# Side-chain substitutions in a nanobody against a DUF721 protein

The target was a DUF721 domain-containing protein from the Patescibacteria group.

Target sequence: MEELKTYLARYKNLKAPHASTIKLLIQTVNDECGITLIEKNVSIRQGGVVLSCHPTVRSELLQNSTHIISLLHKKYNVRISFIR

Starting nanobody: QVQLQESGGGLVQAGGSLRLSCAASGIPIRDYNMAWYRQTPGKQRERIAIIFTDGSTKYVDSVKGRFTISRDDAKNTMYLQMNSLIPEDTAVYYCNLKATIDDPPEIFWGRGTQVTVSS

The predicted pose of the binder on its target:
Amino acid sequence: MEELKTYLARYKNLKAPHASTIKLLIQTVNDECGITLIEKNVSIRQGGVVLSCHPTVRSELLQNSTHIISLLHKKYNVRISFIR
Amino acid sequence: QVQLQESGGGLVQAGGSLRLSCAASGIPIRDYNMAWYRQTPGKQRERIAIIFTDGSTKYVDSVKGRFTISRDDAKNTMYLQMNSLIPEDTAVYYCNLKATIDDPPEIFWGRGTQVTVSS
């Protein structure tokens, strides 16, 4: 039985459909705001992003949300409707 | 323990210049991105300039060409050179250090220094 290879193949197929969106968001936030996020800080919900991070970090990201959304669309054709 | 201390603010006539300094203690700035923010009463604090650890910079449009952010990692100090000042630049200016790569991540703020530009 190919348990390990099957698990890895299924893991790839079962990855959240937004995994690349999360990575691109983290990269964009770092490049534009100088803020380091990790994947646990970011959830995709109903076409938007929900942040789970320190209040001070979250507040600054929300202040820049329109700009970040625009850059994701322009650079990567990633469409998200909100960051909250 | 970590402290950011702004200096160099004050009253200046329109068209004049000021140089702000932010001296850091308790943390080596060389490892972190840093920024200047400003705030006028009744408005949200605005990031006007950021300097990255590799020396690259970004500015908001309202200050491009007039303000220059810089850092001297050996002196543990960040600067903001402010030229061609206008009354709209009147604000409290805050130093900001983004230690978000650390665990736990943290953002540090200075106490602020007042800049007042008179016409």
């Amino acid at each position: 039985m190919e348990e390990l290879k099957t698990y890895l193949a299924r893991y790839k197929n079962l990855k959240a459909p937004h995994a690349s969106t999360i990575k691109l968001l983290i990269q964009t936030v770092n490049d534009e705001c100088g803020i380091t996020l990790i994947e646990k800080n970011v959830s995709i919900r109903q076409g938007g992003v929900v942040l789970s991070c320190h209040p001070t970090v979250r507040s600054e990201l929300l202040q820049n949300s329109t700009h970040i959304i625009s850059l994701l669309h322009k650079k990567y054709n990633v469409r998200i409707s909100f960051i909250r | 323990q970590v402290q950011l201390q702004e200096s160099g603010g004050g009253l200046v006539q329109a068209g004049g210049s000021l140089r702000l300094s932010c001296a850091a203690s308790g943390i080596p700035i060389r490892d972190y991105n840093m920024a200047w923010y400003r705030q006028t009463p009744g408005k949200q604090r605005e990031r006007i300039a950021i300097i990255f650890t590799d020396g690259s910079t970004k500015y908001v449009d309202s200050v491009k060409g007039r303000f220059t952010i810089s850092r001297d990692d050996a002196k543990n100090t960040m600067y903001l050179q402010m030229n061609s000042l206008i009354p709209e630049d009147t604000a409290v200016y805050y130093c900001n250090l983004k230690a978000t790569i650390d665990d736990p991540p943290e953002i540090f703020w200075g106490r602020g220094t007042q800049v007042t530009v008179s016409s």

All structures and binding outcomes here were computed, with no measurements behind them.

## Aspartate in place of Asn33, threonine in place of Ile101

The binder's Asn33, in CDR1 (numbering is sequential along each chain), hydrogen-bonded to the backbone of target Gly34, while Ile101 in CDR3 grazed target Thr36. With aspartate and threonine there, predicted affinity decreased. The variant could not be placed reliably, and neither substitution could be blamed alone.

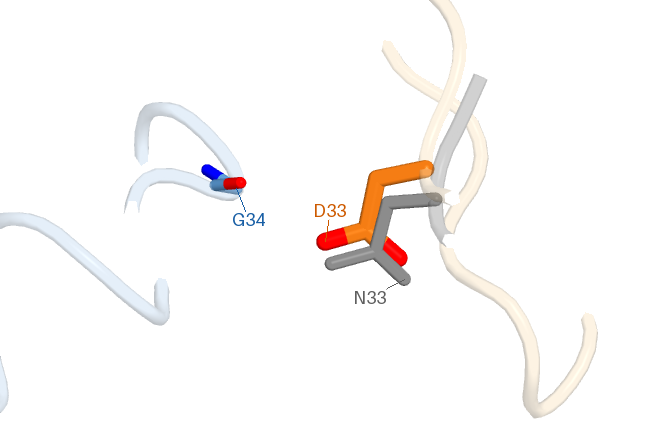
Aspartate in place of Asn33 near target Gly34, with the old side chain gray, the new one orange and the target blue. Throughout, dashed lines are the polar contacts of just the one model drawn; the description keeps to bonds found in a majority of the models.

## Tryptophan in place of Phe52, leucine in place of Ile107

Phe52 in CDR2 lay against target Asp31 and Gly34, and Ile107 in CDR3 against target Thr56 and Val57. The double variant far outperformed the starting design in silico, and both substitutions were carried forward.

Trp52 kept those contacts and hydrogen-bonded to target Asn30, which phenylalanine's ring cannot do. Leu107 additionally reached target Ile35 and Glu60, and its backbone bonded to Thr56. The salt bridge to Glu60 passed from binder Lys98 to Arg47. Better packing and hydrogen bonding probably helped, though each substitution's share was unknown.

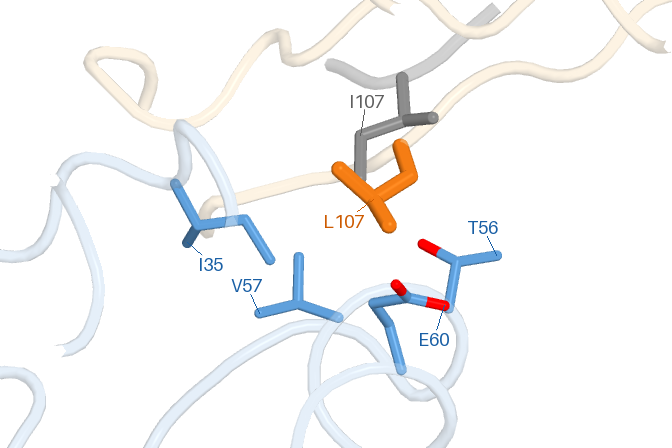
Leucine in place of Ile107, with target Ile35, Thr56, Val57 and Glu60.

## Tyrosine in place of Ile50

Ile50 in CDR2 rested against target Cys33 and Gly34. Tyrosine made a much poorer predicted binder than the best design so far. No dependable binding geometry emerged, perhaps because the ring was too bulky.

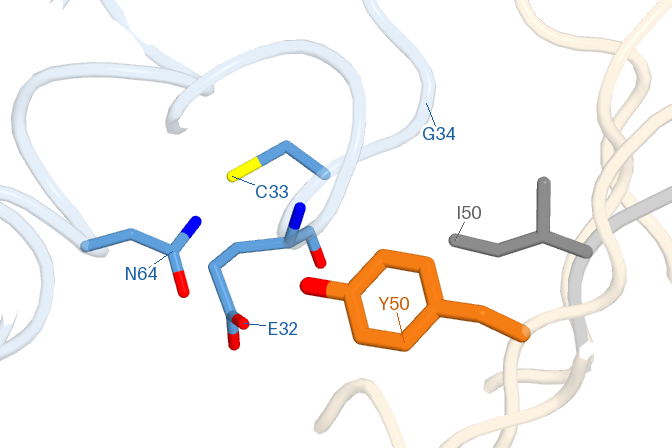
Tyrosine in place of Ile50, with target Glu32, Cys33, Gly34 and Asn64.

## Histidine in place of Leu107

Leu107 nestled among target Ile35, Thr56, Val57 and Glu60. With histidine, predicted affinity decreased sharply. The complex was uncertain, but a polar ring plausibly suited this largely hydrophobic patch poorly.

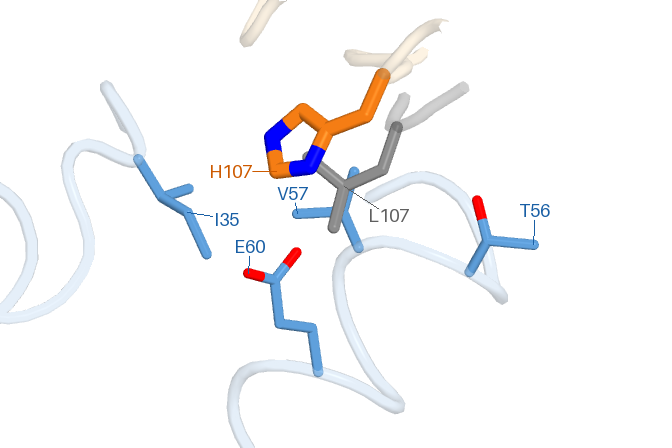
Histidine in place of Leu107, with target Ile35, Thr56, Val57 and Glu60.

## Tryptophan in place of Asp103

Asp103 in CDR3 formed a salt bridge with target Lys40. The tryptophan variant was expected to be a much weaker binder. It had no trustworthy placement, and losing the charge pair was one likely cause.

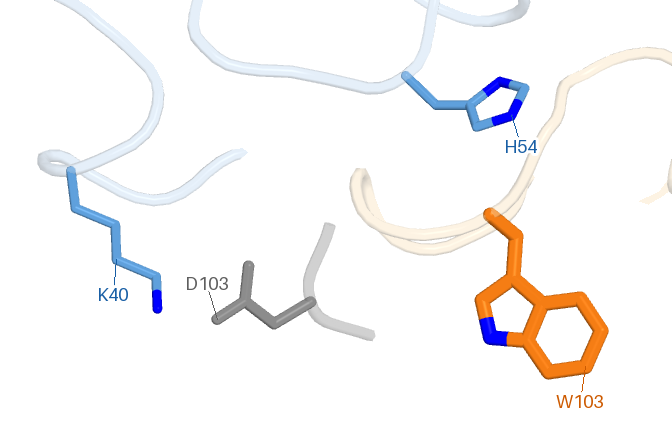
Tryptophan in place of Asp103, overlaid on the earlier pose, with target Lys40 and His54.

## Asparagine in place of Leu107

Leu107's contacts included the nonpolar side chains of target Ile35 and Val57. Asparagine there underperformed badly in silico, leaving the binding mode unresolved. Since asparagine is close to leucine in size, its polarity was the likelier problem.

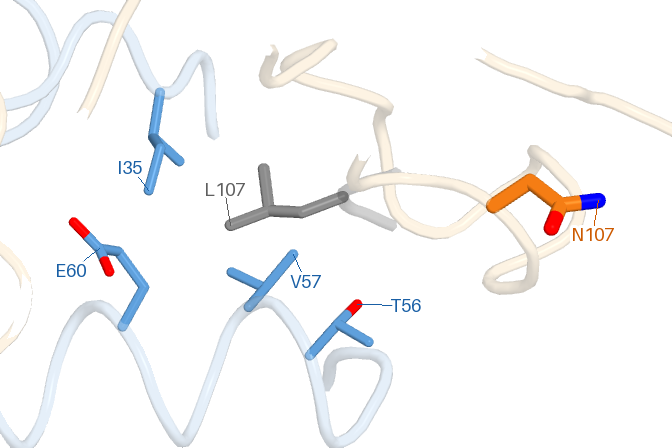
Asparagine in place of Leu107, overlaid on the earlier pose, with target Ile35, Thr56, Val57 and Glu60.

## Tyrosine in place of Thr100, asparagine in place of Pro104

In CDR3, Thr100 touched target Ile35 and Thr36 and bonded to the latter's backbone, while Pro104 brushed target His54. The two substitutions together greatly decreased predicted affinity.

Tyr100 lay against target Thr36 and Ile38 without that bond, and Asn104 skimmed target Lys40. Binder Arg47 lost its salt bridge, and Ile50 and Lys98 lost some packing, suggesting a wider disturbance that could not be assigned to either change.

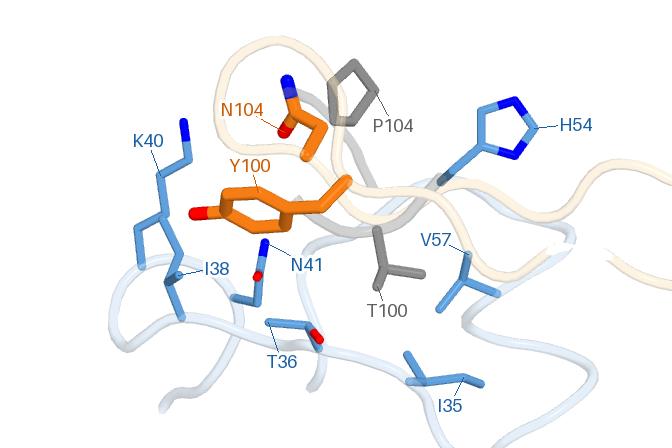
Tyrosine in place of Thr100 and asparagine in place of Pro104, with target residues including Thr36, Ile38, Lys40 and His54.

## Leucine in place of Glu106

Glu106 in CDR3 leaned on target His54. Leucine gave a far poorer predicted binder. It still touched His54, but binder Ile50, Lys58 and Pro105 lost contacts, so glutamate may have helped position the binder as a whole.

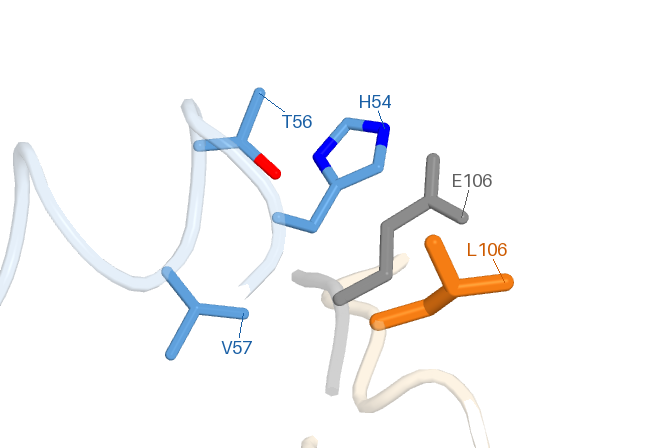
Leucine in place of Glu106, with target His54, Thr56 and Val57.

## Asparagine in place of Lys98

Lys98 in CDR3 stretched along target Cys33, Gly34 and Ile35, bonding to the Cys33 backbone. Predicted affinity fell steeply with asparagine. No reliable complex emerged, and the shorter side chain probably could not span that stretch.

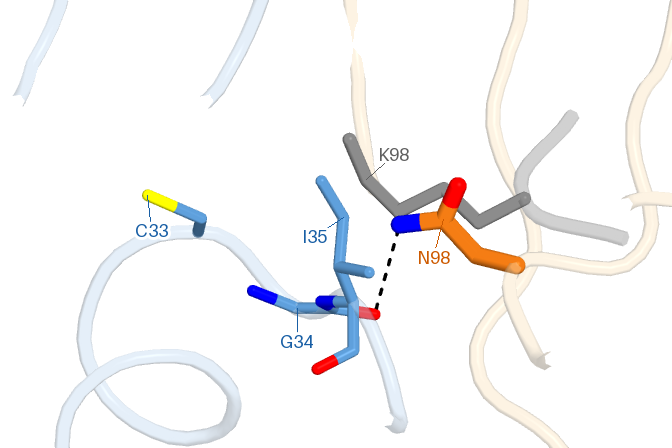
Asparagine in place of Lys98, with target Cys33, Gly34 and Ile35.

## Histidine in place of Asn33

Asn33 hydrogen-bonded to the backbone of target Gly34. The histidine variant greatly underperformed in silico and could not be positioned with confidence. Like the earlier variant containing aspartate, this suggested a preference for a small, neutral amide.

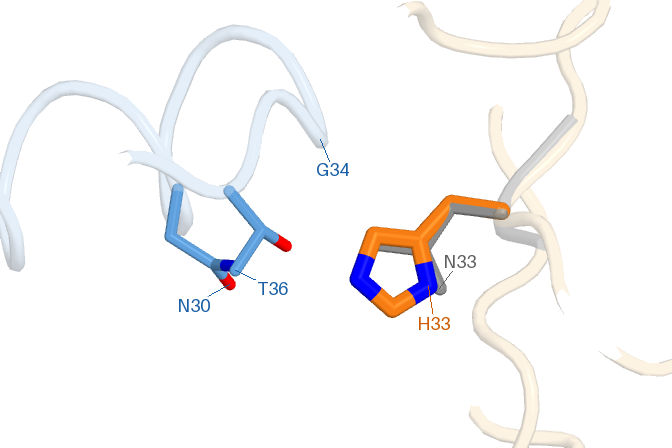
Histidine in place of Asn33, overlaid on the earlier pose, with target Asn30, Gly34 and Thr36.

## Tyrosine in place of Ile101

In the best design so far, Ile101 sat against target Thr36. With tyrosine, the nanobody was expected to be a far weaker binder. Tyr101 found no lasting contact, and binder Thr100 and Pro105 lost interactions, possibly because the larger ring shifted CDR3.

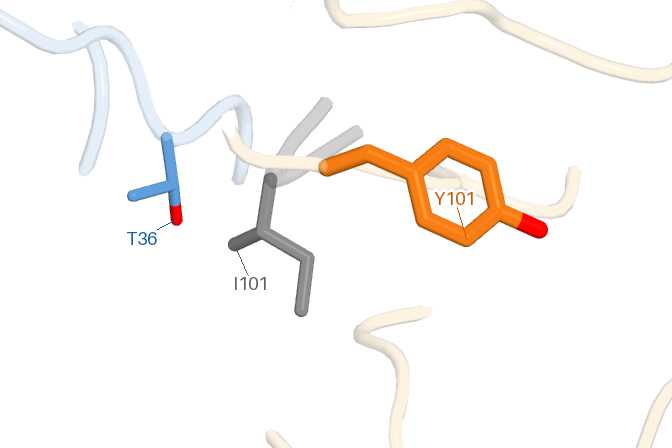
Tyrosine in place of Ile101, with target Thr36.

## Phenylalanine in place of Ile50

Ile50 covered target Cys33 and Gly34. Phenylalanine brought a large decrease in predicted affinity. Its ring met target Glu32 and Cys33 but left Gly34. Both aromatics fared poorly here, which pointed to shape more than to tyrosine's hydroxyl.

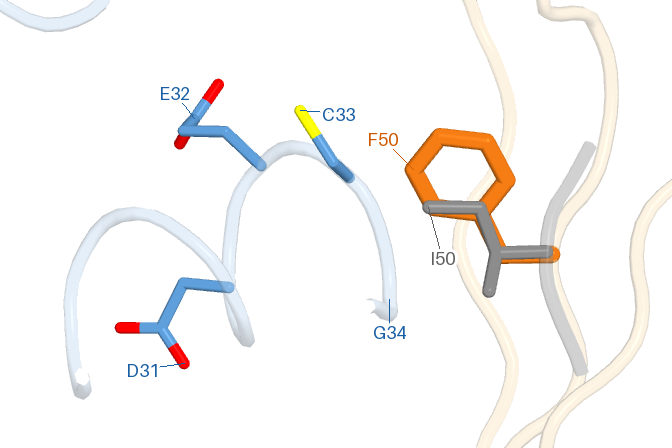
Phenylalanine in place of Ile50, with target Asp31, Glu32, Cys33 and Gly34.

## Alanine in place of Lys58

Lys58 in CDR2 made a salt bridge with target Glu32 and bonded to the Asp31 backbone. The alanine variant was a much poorer predicted binder. Ala58 made no persistent contact, and binder Arg47 let go of target Cys33, Glu60 and Asn64. Lysine seemingly supported a wider polar network.

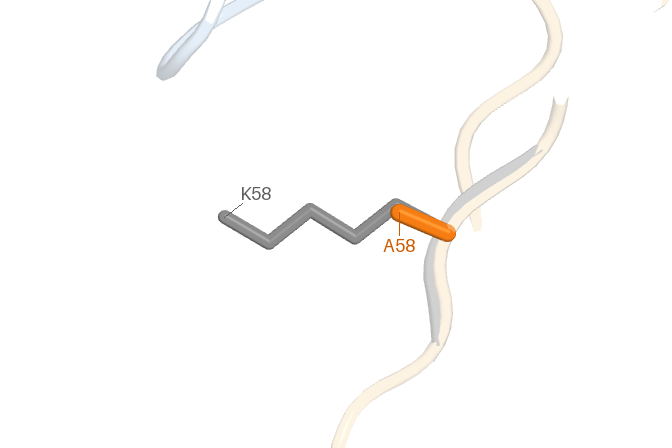
Alanine in place of Lys58, with the earlier binder overlaid on the new pose.

## Glutamine in place of Tyr32

The binder's Tyr32, in CDR1, had no consistent contact with the target. Glutamine increased predicted affinity and was carried forward.

Gln32 made no steady contact either. Binder Asp103 and Pro104 gained packing against target Lys40 and His54 respectively, while Thr100 lost its packing and its bond to the target backbone. These mixed changes did not clearly explain the gain.

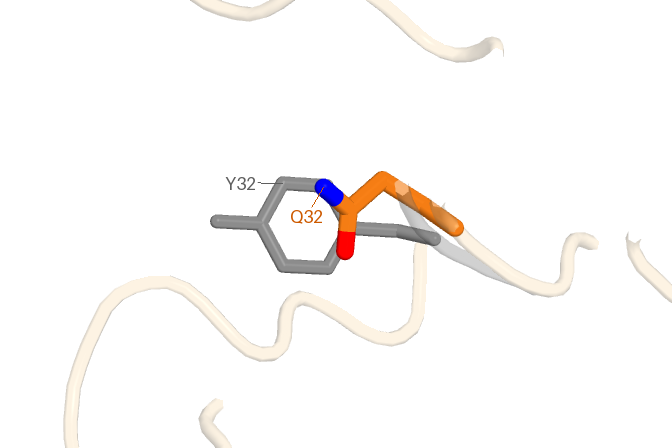
Glutamine in place of Tyr32, with no target residue near enough to draw.

## Leucine in place of Lys58

Lys58 still engaged target Asp31 and Glu32. With leucine, the variant heavily underperformed the best design so far in silico, and its placement was uncertain. Neither a small nor a larger nonpolar residue replaced lysine, implicating its charged tip.

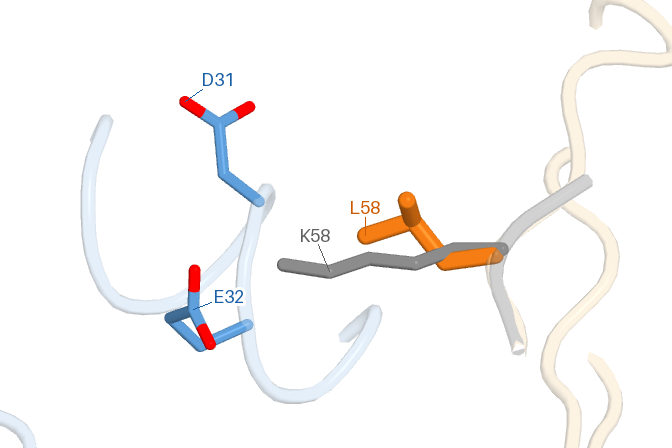
Leucine in place of Lys58, overlaid on the earlier pose, with target Asp31 and Glu32.

## Arginine in place of Pro105, phenylalanine in place of Leu107

Pro105 in CDR3 lightly touched target residues including Leu37, His54 and Val57, while Leu107 occupied the patch around target Ile35 and Val57. The double variant was expected to be a much weaker binder.

Arg105 bonded to the backbone of target Thr36, and Phe107 lost leucine's contacts with target Thr56. Lost proline rigidity, aromatic bulk or both could have been responsible.

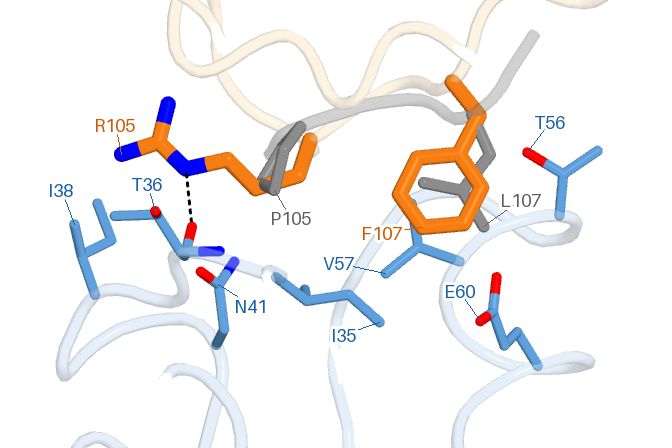
Arginine in place of Pro105 and phenylalanine in place of Leu107, with target residues including Ile35, Thr36, Thr56 and Val57.

## Tryptophan in place of Pro104

Pro104 now rested against target Cys53 and His54. Tryptophan gave a better predicted binder and was kept.

Trp104 held those contacts and reached target Ser52. Binder Thr100 regained its bond to target Thr36, the Asp103 backbone bonded to target Asn41, and Pro105 settled against target Leu37. The broad indole probably covered more surface and helped seat the loop.

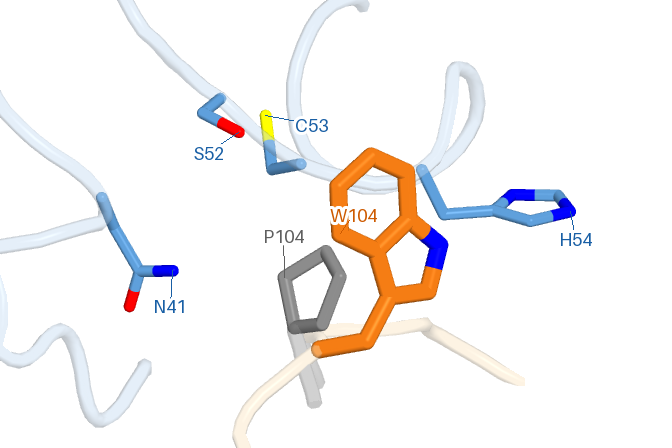
Tryptophan in place of Pro104, with target Asn41, Ser52, Cys53 and His54.

## The final design

The best design overall carried Gln32, Trp52, Trp104 and Leu107. It far outperformed the starting nanobody in silico, with a confidently modelled interface.

Final sequence: QVQLQESGGGLVQAGGSLRLSCAASGIPIRDQNMAWYRQTPGKQRERIAIIWTDGSTKYVDSVKGRFTISRDDAKNTMYLQMNSLIPEDTAVYYCNLKATIDDWPELFWGRGTQVTVSS

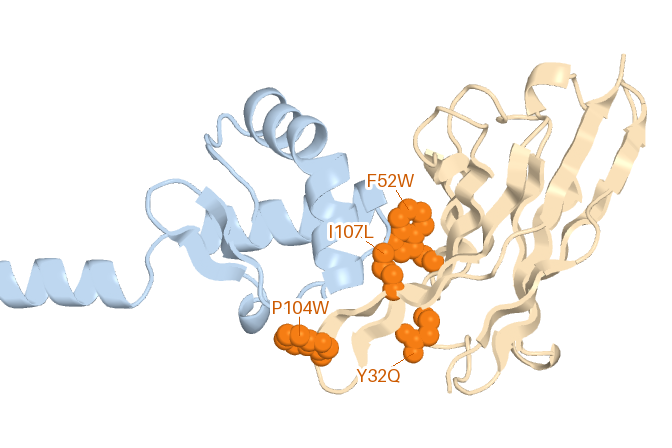
The final complex, with the target pale blue, the binder pale orange and the substituted side chains as orange spheres.

## What this target wants from a binder

Along target Asn30 to Thr36, the predictions favored hydrogen bonds to the backbone, supplied by binder Asn33, Arg47, Lys58, Lys98 and Thr100, with aliphatic Ile50 and aromatic Trp52 packed alongside. They also favored complementary charges: binder Lys58, Arg47 and Asp103 opposite target Glu32, Glu60 and Lys40, respectively.

In CDR3, they favored tryptophan at 104 against target Ser52 to His54, proline and glutamate retained at 105 and 106, and leucine at 107 against target Ile35 and Val57. Glutamine at binder position 32 helped without steady contact.

The predictions argued against aromatic rings at binder position 50, larger rings at 33, 101 and 103, polar residues at 107, and uncharged replacements at 58, 98 and 106.